Minibinder design against YtxJ

The target was the bacillithiol system redox-active protein YtxJ from a Flavobacteriales bacterium.

Target sequence: MAFSFFKKNSSDHADPESMWTALRSLDQWEQIVKKSHDTPQLIFKHSTRCGVSRMVLREFEREWQGDHPCYYLDLLAHRDVSNAIAESTGVLHQSPQIIILKEGKAIYDASHQSISAQESLAKIEIAINAQ

Starting binder sequence: NELEELELKREIKQRFDEIFEEIFEKYGIFLVVRITLYRDPKGNIYGAKLTVISDKPLSEEVKKILVEKMRKALKELGLELEGIEFEDD

Structure prediction before any mutation:
């Protein structure tokens, strides 16, 4: 079973051509929560040891057409961050899972096969336009 | 509309979750699916084309099981299976 992430390389920083910013710390999570008061923030929780998670991530990347902030969380490397997300949002941990955060609250989540880049973008746009 | 299609695709994928779990349990193969919905001239969604992506090559036996089960799941939603393709990850 291959658990590698095909876009993961020596740098966990965002690739200029990549849609993702790597989420690696509790300090970053606190900043994401703050930024969510300005615009919705998308977090993709990924397990590098799970083939389904890798395949779902690849399909998400292929279909993503937005320019909104998207964060990638490596669940095996950053369990402290994963725990903090579940505690602060009340969303039961799943893998893979996306969470869309607005004003410090999870306004949408999806897991496994339900994850869709098109649906995620639509939820972000609805949230931006709702107030 | 776009939101209607997205919500239907999500429901279809949720129905497929149990099928894909059974395939993993029996064969050790992970699956994801890409869905294209088809509309008739009146705008009603009537069918779907599926692309099934697997982490290992699928045998003809597994493909047959997938076609049978996925067609049944679509039928329960009032949808015809318009086509199915299989891709290796």
């Amino acid at each position: 079973m291959a658990f590698s992430f095909f876009k993961k390389n020596s740098s966990d920083h965002a690739d200029p051509e990549s849609m993702w910013t790597a989420l690696r710390s509790l300090d970053q999570w606190e900043q994401i929560v703050k930024k969510s008061h300005d615009t919705p923030q998308l977090i993709f929780k990924h397990s590098t040891r799970c083939g389904v998670s890798r395949m779902v991530l690849r399909e998400f990347e292929r279909e993503w057409q937005g320019d909104h902030p998207c964060y990638y969380l490596d669940l095996l490397a950053h369990r402290d961050v994963s725990n903090a997300i579940a505690e602060s949002t009340g969303v039961l941990h799943q893998s893979p899972q996306i969470i869309i955060l607005k004003e410090g609250k999870a306004i949408y989540d999806a897991s496994h096969q339900s994850i869709s880049a098109q649906e995620s973008l639509a939820k972000i746009e609805i949230a931006i336009n709702a107030q | 509309n776009e939101l209607e299609e997205l919500e239907l695709k999500r429901e279809i994928k949720q129905r497929f979750d149990e099928i894909f779990e059974e395939i993993f349990e029996k064969y050790g193969i992970f699956l994801v699916v890409r869905i294209t919905l088809y509309r008739d001239p009146k705008g009603n969604i009537y069918g779907a084309k599926l692309t099934v992506i697997s982490d290992k090559p699928l045998s003809e036996e597994v493909k047959k099981i997938l076609v049978e089960k996925m067609r049944k799941a679509l039928k329960e939603l009032g949808l015809e299976l318009e086509g199915i393709e299989f891709e290796d990850d």

Every structure here was predicted, and every binding outcome was inferred from those models rather than measured.

Round 1 tried L3M in the binder's first helix, where the leucine rested against target I126. Predicted binding was essentially unchanged, and the starting design remained the incumbent. Methionine met the same residue, which suggested that either hydrophobic side chain could serve there.

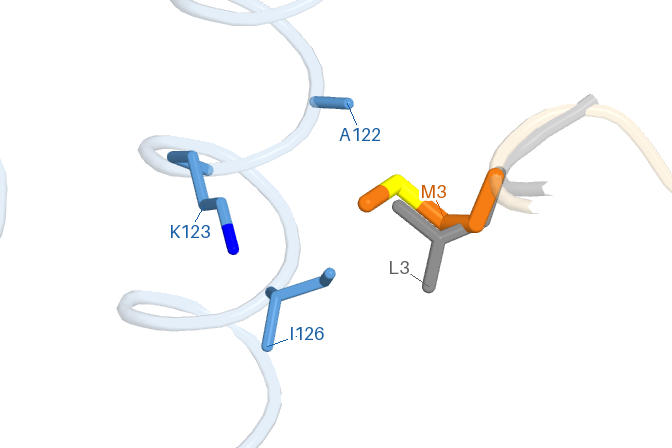
L3M near target A122, K123 and I126, with the old side chain in gray, the new one in orange and target residues in blue. Throughout, dashed lines are the polar contacts of just the one model drawn; the description keeps to bonds found in a majority of the models.

Round 2 made the replacement R34E in the binder's first strand. The arginine formed a salt bridge with target E59 and lay against target R62, despite their shared positive charge. Predicted affinity fell sharply, and the replacement was dropped. The variant could not be placed reliably on the target, probably because reversing the charge turned attraction to E59 into repulsion.

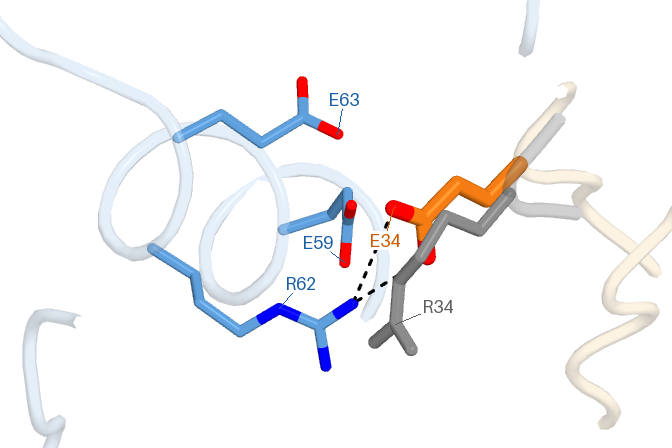
R34E beside target E59, R62 and E63.

Round 3 introduced D17I in the first helix, where the aspartate leaned on target Q113. The variant ranked higher and became the incumbent. Isoleucine made no consistent target contact in this model, while binder K9 gained a hydrogen bond to target Q118 and binder K13 lost its packing against Q113. The benefit may have been indirect, through a shift in how the helix sat.

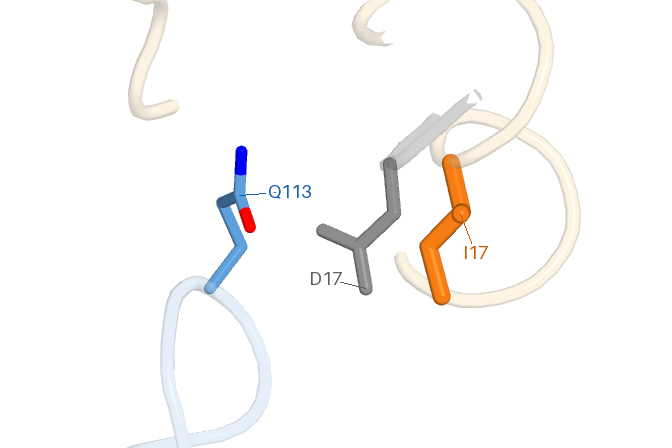
D17I beside target Q113.

Round 4 paired R10Y with K13L in the first helix. In the incumbent, R10 made a salt bridge with target E119, and K13 grazed target Q113, I115 and S116. The pair scored far below the incumbent and was discarded. No dependable binding arrangement emerged. Removing positive charge near E119 was a plausible cause, although neither replacement was tested alone.

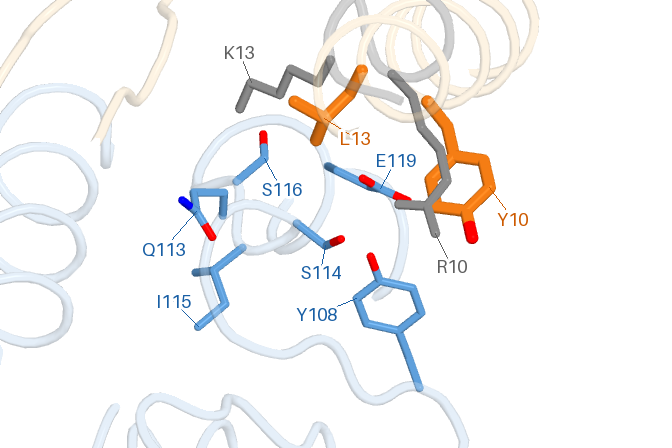
R10Y and K13L with target Y108, Q113, S114, I115, S116 and E119.

Round 5 tested R34K, putting another positive residue in place of the arginine that touched target E59 and R62. Predicted binding was greatly reduced, so arginine stayed. The lysine variant's position on the target was uncertain. Charge alone was apparently insufficient: arginine's longer reach and flat guanidinium group may have let it pair with E59 while lying against R62.

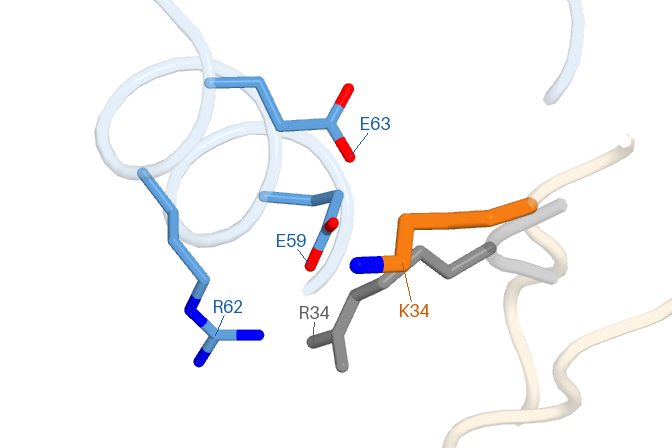
R34K near target E59, R62 and E63.

Round 6 combined R10N, F30M and L31H. Binder R10 paired with target E119, the loop residue F30 covered target V52 and M55, and L31, at the start of the first strand, brushed target Q113. The combination ranked lower and was not kept. N10 hydrogen-bonded to E119, M30 met target G51 and V52, and H31 made a backbone hydrogen bond to Q113. Binder I17 and V32 picked up contacts with target Q113 and V56, respectively, but binder R34 no longer rested on target R62. That loss and the missing salt bridge may have outweighed the gains.

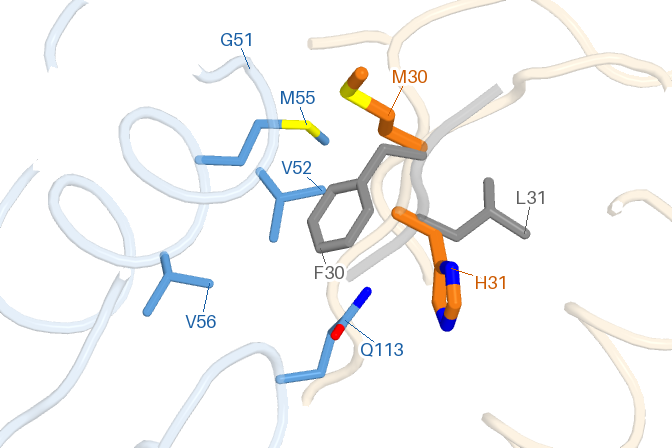
F30M and L31H with target G51, V52, M55, V56 and Q113.

Round 7 used R34I to put a branched hydrophobic residue where arginine had engaged target E59 and R62. This was predicted to weaken binding severely, and the incumbent stood. The model gave no trustworthy contacts. Isoleucine generally suits a strand, but it cannot form a salt bridge and was probably a poor match for this charged patch.

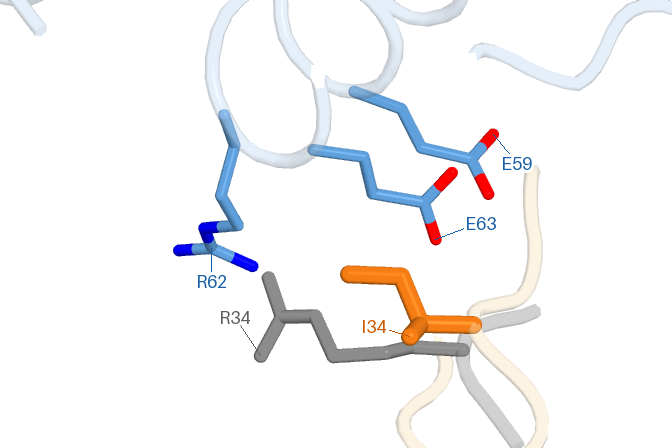
R34I alongside target E59, R62 and E63.

Round 8 brought together K13R in the first helix and F30D in the following loop. The lysine only skimmed target Q113, I115 and S116, while the phenylalanine sat against target V52 and M55. Predicted affinity rose, and both replacements were carried forward. R13 lightly touched target Q113, S114 and S116, and D30 kept the V52 contact without reaching M55. These contacts did not explain the gain or show which replacement produced it.

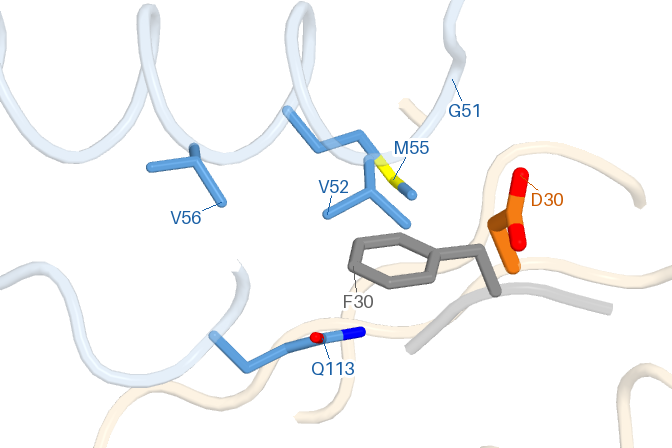
F30D with target G51, V52, M55, V56 and Q113.

Round 9 tried F20S with R34W. Binder F20, in the first helix, rested on target Q113, and R34 held its contacts with target E59 and R62. The variant ranked far lower and was set aside. It had no convincing placement on the target. Losing the arginine could have been enough, given the earlier single replacements, so the effect of F20S remained unknown.

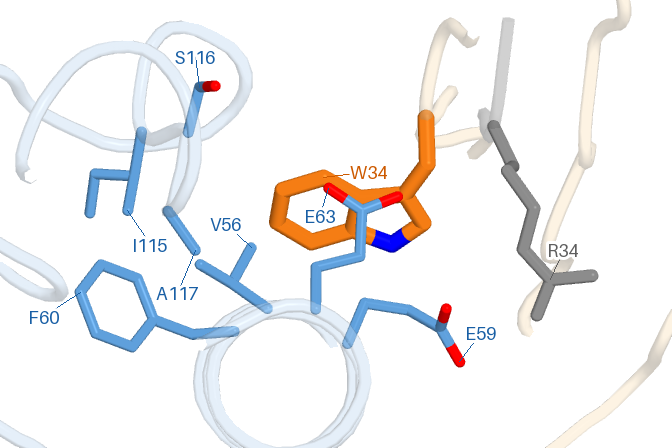
R34W with target V56, E59, F60, E63, I115, S116 and A117.

Round 10 combined K9Q, R34F and D55H. Binder K9 hydrogen-bonded to target Q118, R34 paired with target E59 beside R62, and the loop residue D55 touched target M55. Predicted binding dropped steeply, and none of the replacements was retained. The complex was too uncertain for its contacts to be read. The missing arginine was again the likeliest cause, though the other changes could have contributed.

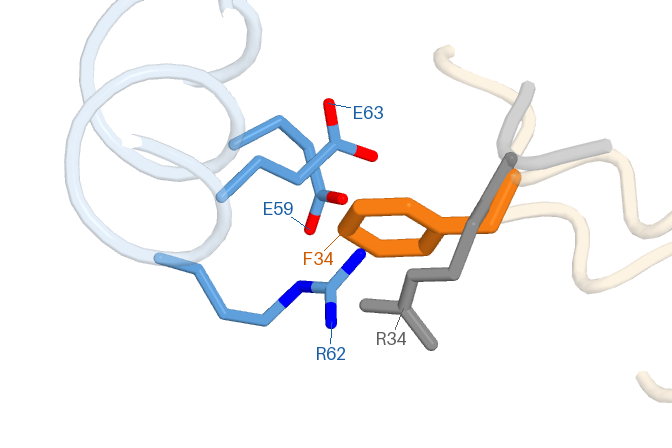
R34F laid onto the incumbent's pose, near target E59, R62 and E63.

Round 11 made K9Y and D55I, changing the lysine that hydrogen-bonded to target Q118 and the aspartate next to target M55. The design scored below the incumbent, which stayed in place. Y9 packed against Q118 without the hydrogen bond, and I55 touched target G51 and M55. Binder L6 also reached target A122, and binder R13 hydrogen-bonded to the backbone of target Q113 and I115. The added contacts did not account for the decline, which may have reflected losing the Q118 hydrogen bond or either charged side chain.

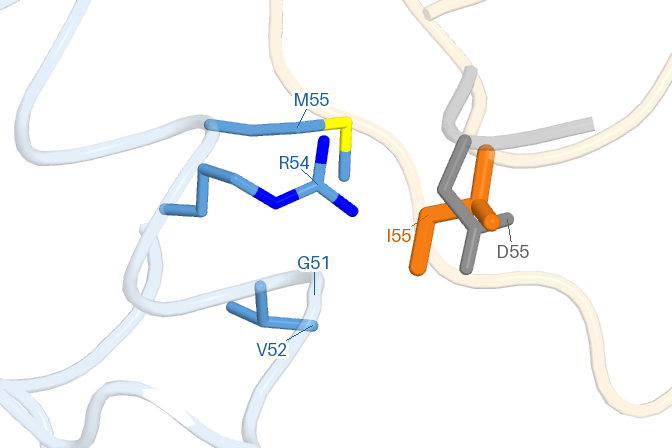
D55I beside target G51, V52, R54 and M55.

Round 12 joined E18P in the first helix with V32I in the first strand. E18 had no regular target contact, whereas V32 lay against target M55. Predicted binding was improved, making this the incumbent. P18 stayed off the interface, while I32 contacted target M55, V56 and E59. The larger side chain probably fitted the target helix more fully. Still, V32I was not tested alone here, and proline, which tends to disrupt helices, could have altered the binder's shape.

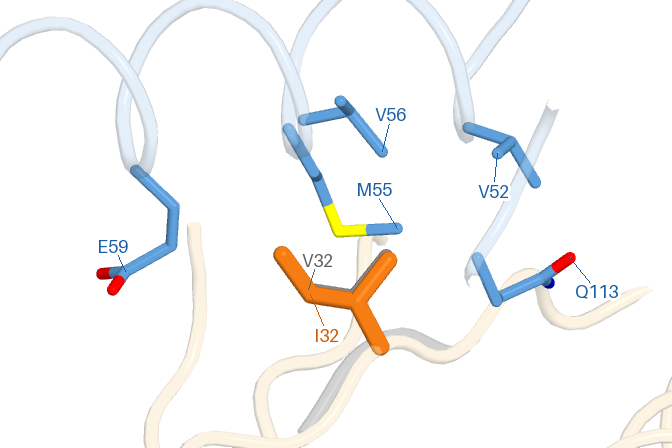
V32I among target V52, M55, V56, E59 and Q113.

Round 13 tested E2L at the start of the first helix, where the glutamate had no lasting contact with the target. The variant ranked about level with the incumbent and was not adopted. Leucine found no partner either, consistent with a position outside the interface.

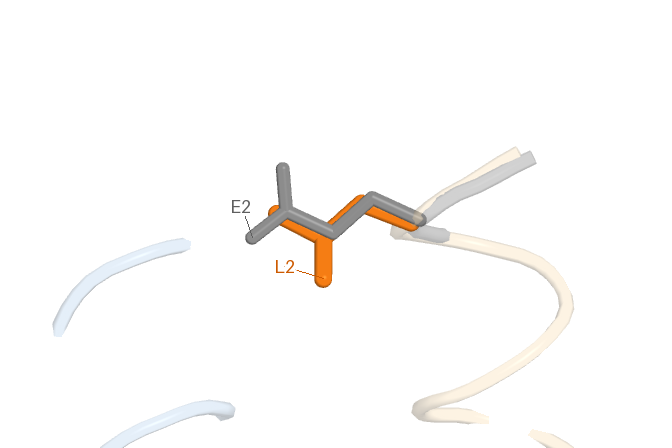
E2L, with no target residue close enough to be drawn.

Round 14 made L3M, F16A and F24H, all in the first helix. None of the outgoing residues consistently touched the target in the incumbent. Together, the replacements were predicted to strengthen binding, and all were kept. M3 rested against target I126, while A16 and H24 remained off the interface. That contact may have helped, but L3M alone had been neutral in the starting design, so replacing the phenylalanines may also have mattered by changing how the helix settled.

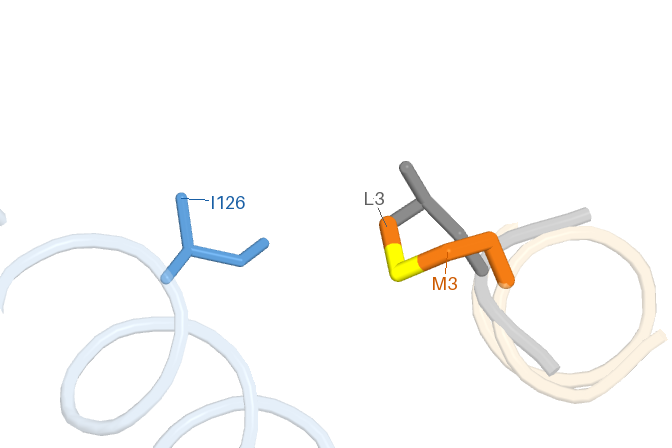
L3M next to target I126.

Round 15 paired R13H with I32D. By then, binder R13 formed a salt bridge with target E119, and I32 sat against target M55, V56 and E59. Predicted affinity fell a long way, and the pair was rejected. No reliable bound arrangement was found. Aspartate would have put a negative charge against hydrophobic residues and near E59, while the shorter, mostly neutral histidine would probably have lost the salt bridge. Either could have caused the fall.

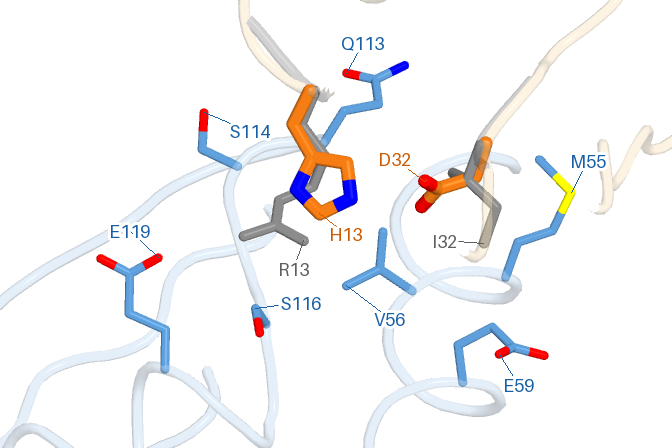
I32D and R13H laid onto the incumbent's pose, with target M55, V56, E59, Q113, S114, S116 and E119.

Round 16 combined L6D, R10A and I32V. Binder L6 leaned on target Q118, R10 paired with target E119, and I32 covered target M55, V56 and E59. The result scored well below the incumbent, a large loss, and went no further. D6 only grazed target Q118, E119 and A122, A10 scarcely reached E119, and V32 touched target M55 and Q113. Because valine had served in earlier incumbents, the lost helix contacts and the new negative charge near E119 seemed likelier to explain the size of the drop.

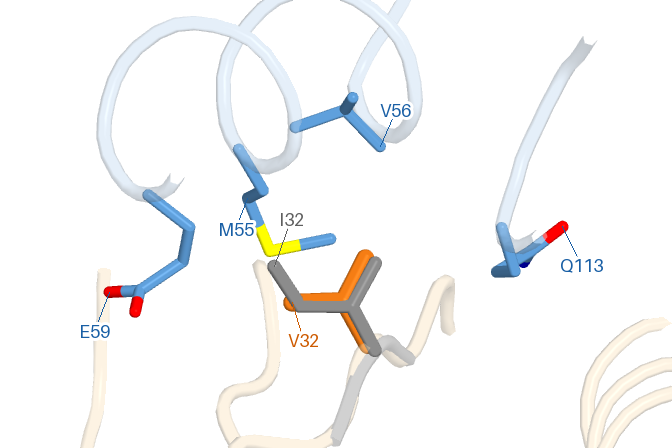
I32V with target M55, V56, E59 and Q113.

Round 17 introduced T36K and L37A in the first strand and D88L in the third, all at positions without a stable target contact. Predicted binding was about the same, and the incumbent was retained. The new side chains also stayed clear of the target, which probably explained why such different chemistry was tolerated.

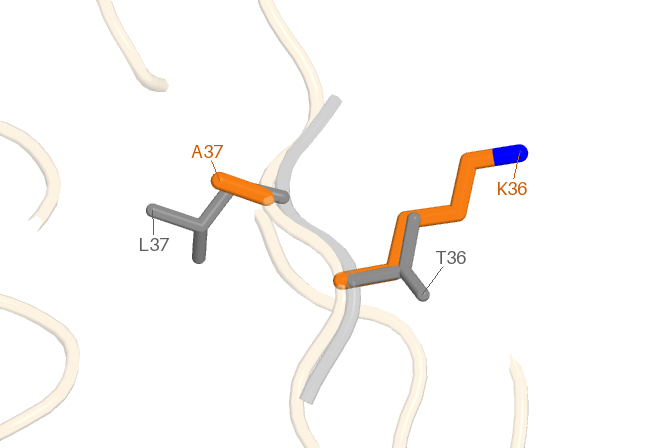
T36K and L37A, with no target residue near enough to show.

Round 18 tried Q14E in the first helix, where the glutamine hydrogen-bonded to target S114. The ranking hardly moved, so glutamine stayed. E14 merely brushed S114, but binder R13 gained packing against that serine and a hydrogen bond to its backbone. Binder D30 also reached target G51, while binder I53 lost contact with target E59. The gains and losses may have roughly cancelled.

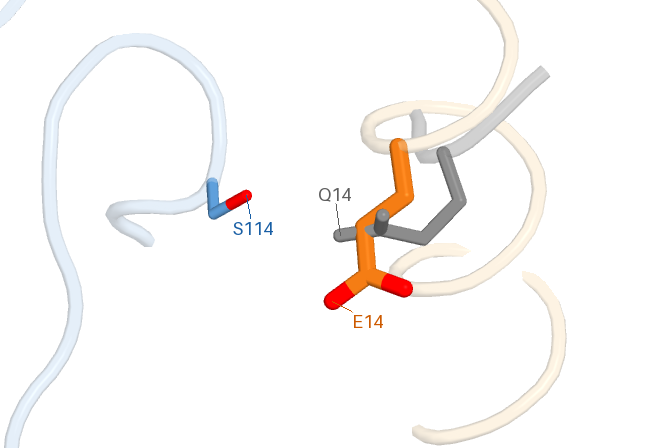
Q14E beside target S114.

Round 19 combined E2L in the first helix with M70L in the second, neither at a position that regularly met the target. Predicted affinity held roughly steady, and the replacements were left out. Both leucines remained off the interface, which probably accounted for the result. Binder I32 added a contact with target Q113 without evident benefit.

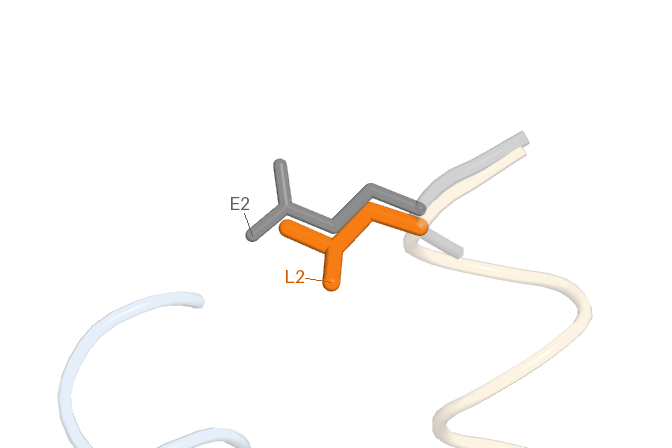
E2L, with no target residue within drawing distance.

The best design overall was the incumbent from round 14, carrying L3M, K13R, F16A, D17I, E18P, F24H, F30D and V32I. It ranked far above the starting design, and its interface was predicted with confidence.

Final binder sequence: NEMEELELKREIRQRAIPIFEEIHEKYGIDLIVRITLYRDPKGNIYGAKLTVISDKPLSEEVKKILVEKMRKALKELGLELEGIEFEDD

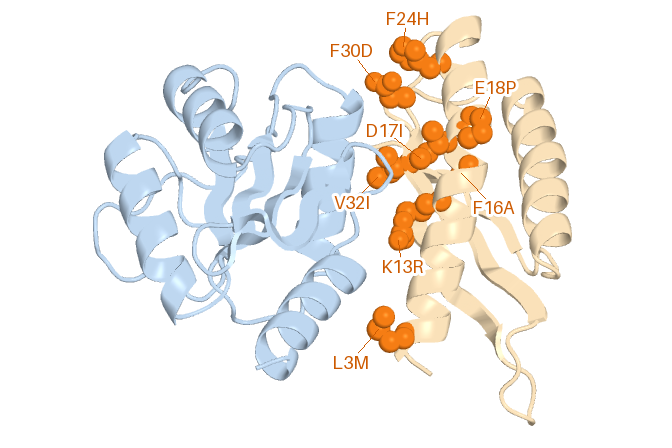
The final complex, with the target in pale blue, the binder in pale orange and side chains that differ from the start as orange spheres.

The predictions most clearly favored arginine at binder position 34, paired with target E59 and lying against target R62. Glutamate, lysine and isoleucine each caused a large loss of predicted binding, as did combinations containing tryptophan or phenylalanine there. Nearby, the models favored a branched hydrophobic residue at binder position 32, with isoleucine covering target M55, V56 and E59. Binder I53, D55 and D89 also gathered around target M55, and D89 formed a salt bridge with target R58, although I53 and D89 were never varied.

Along the binder's first helix, the favored design placed R10 and R13 against target E119, the hydrogen-bonding K9 and hydrophobic L6 against target Q118, and M3 against target I126. Every variant that replaced the basic residue at position 9, 10 or 13 with a largely neutral one ranked lower, though always alongside other changes. Target Q113 was met by binder I17 and by a backbone hydrogen bond from binder L31. Binder position 30 did not need an aromatic ring, position 14 accepted glutamate, and the changes tried at positions 2, 36, 37, 70 and 88 made little difference. Overall, the predictions favored keeping R34, a hydrophobic side chain at position 32 and basic residues facing target E119, and avoiding acidic replacements at binder positions 6, 32 and 34.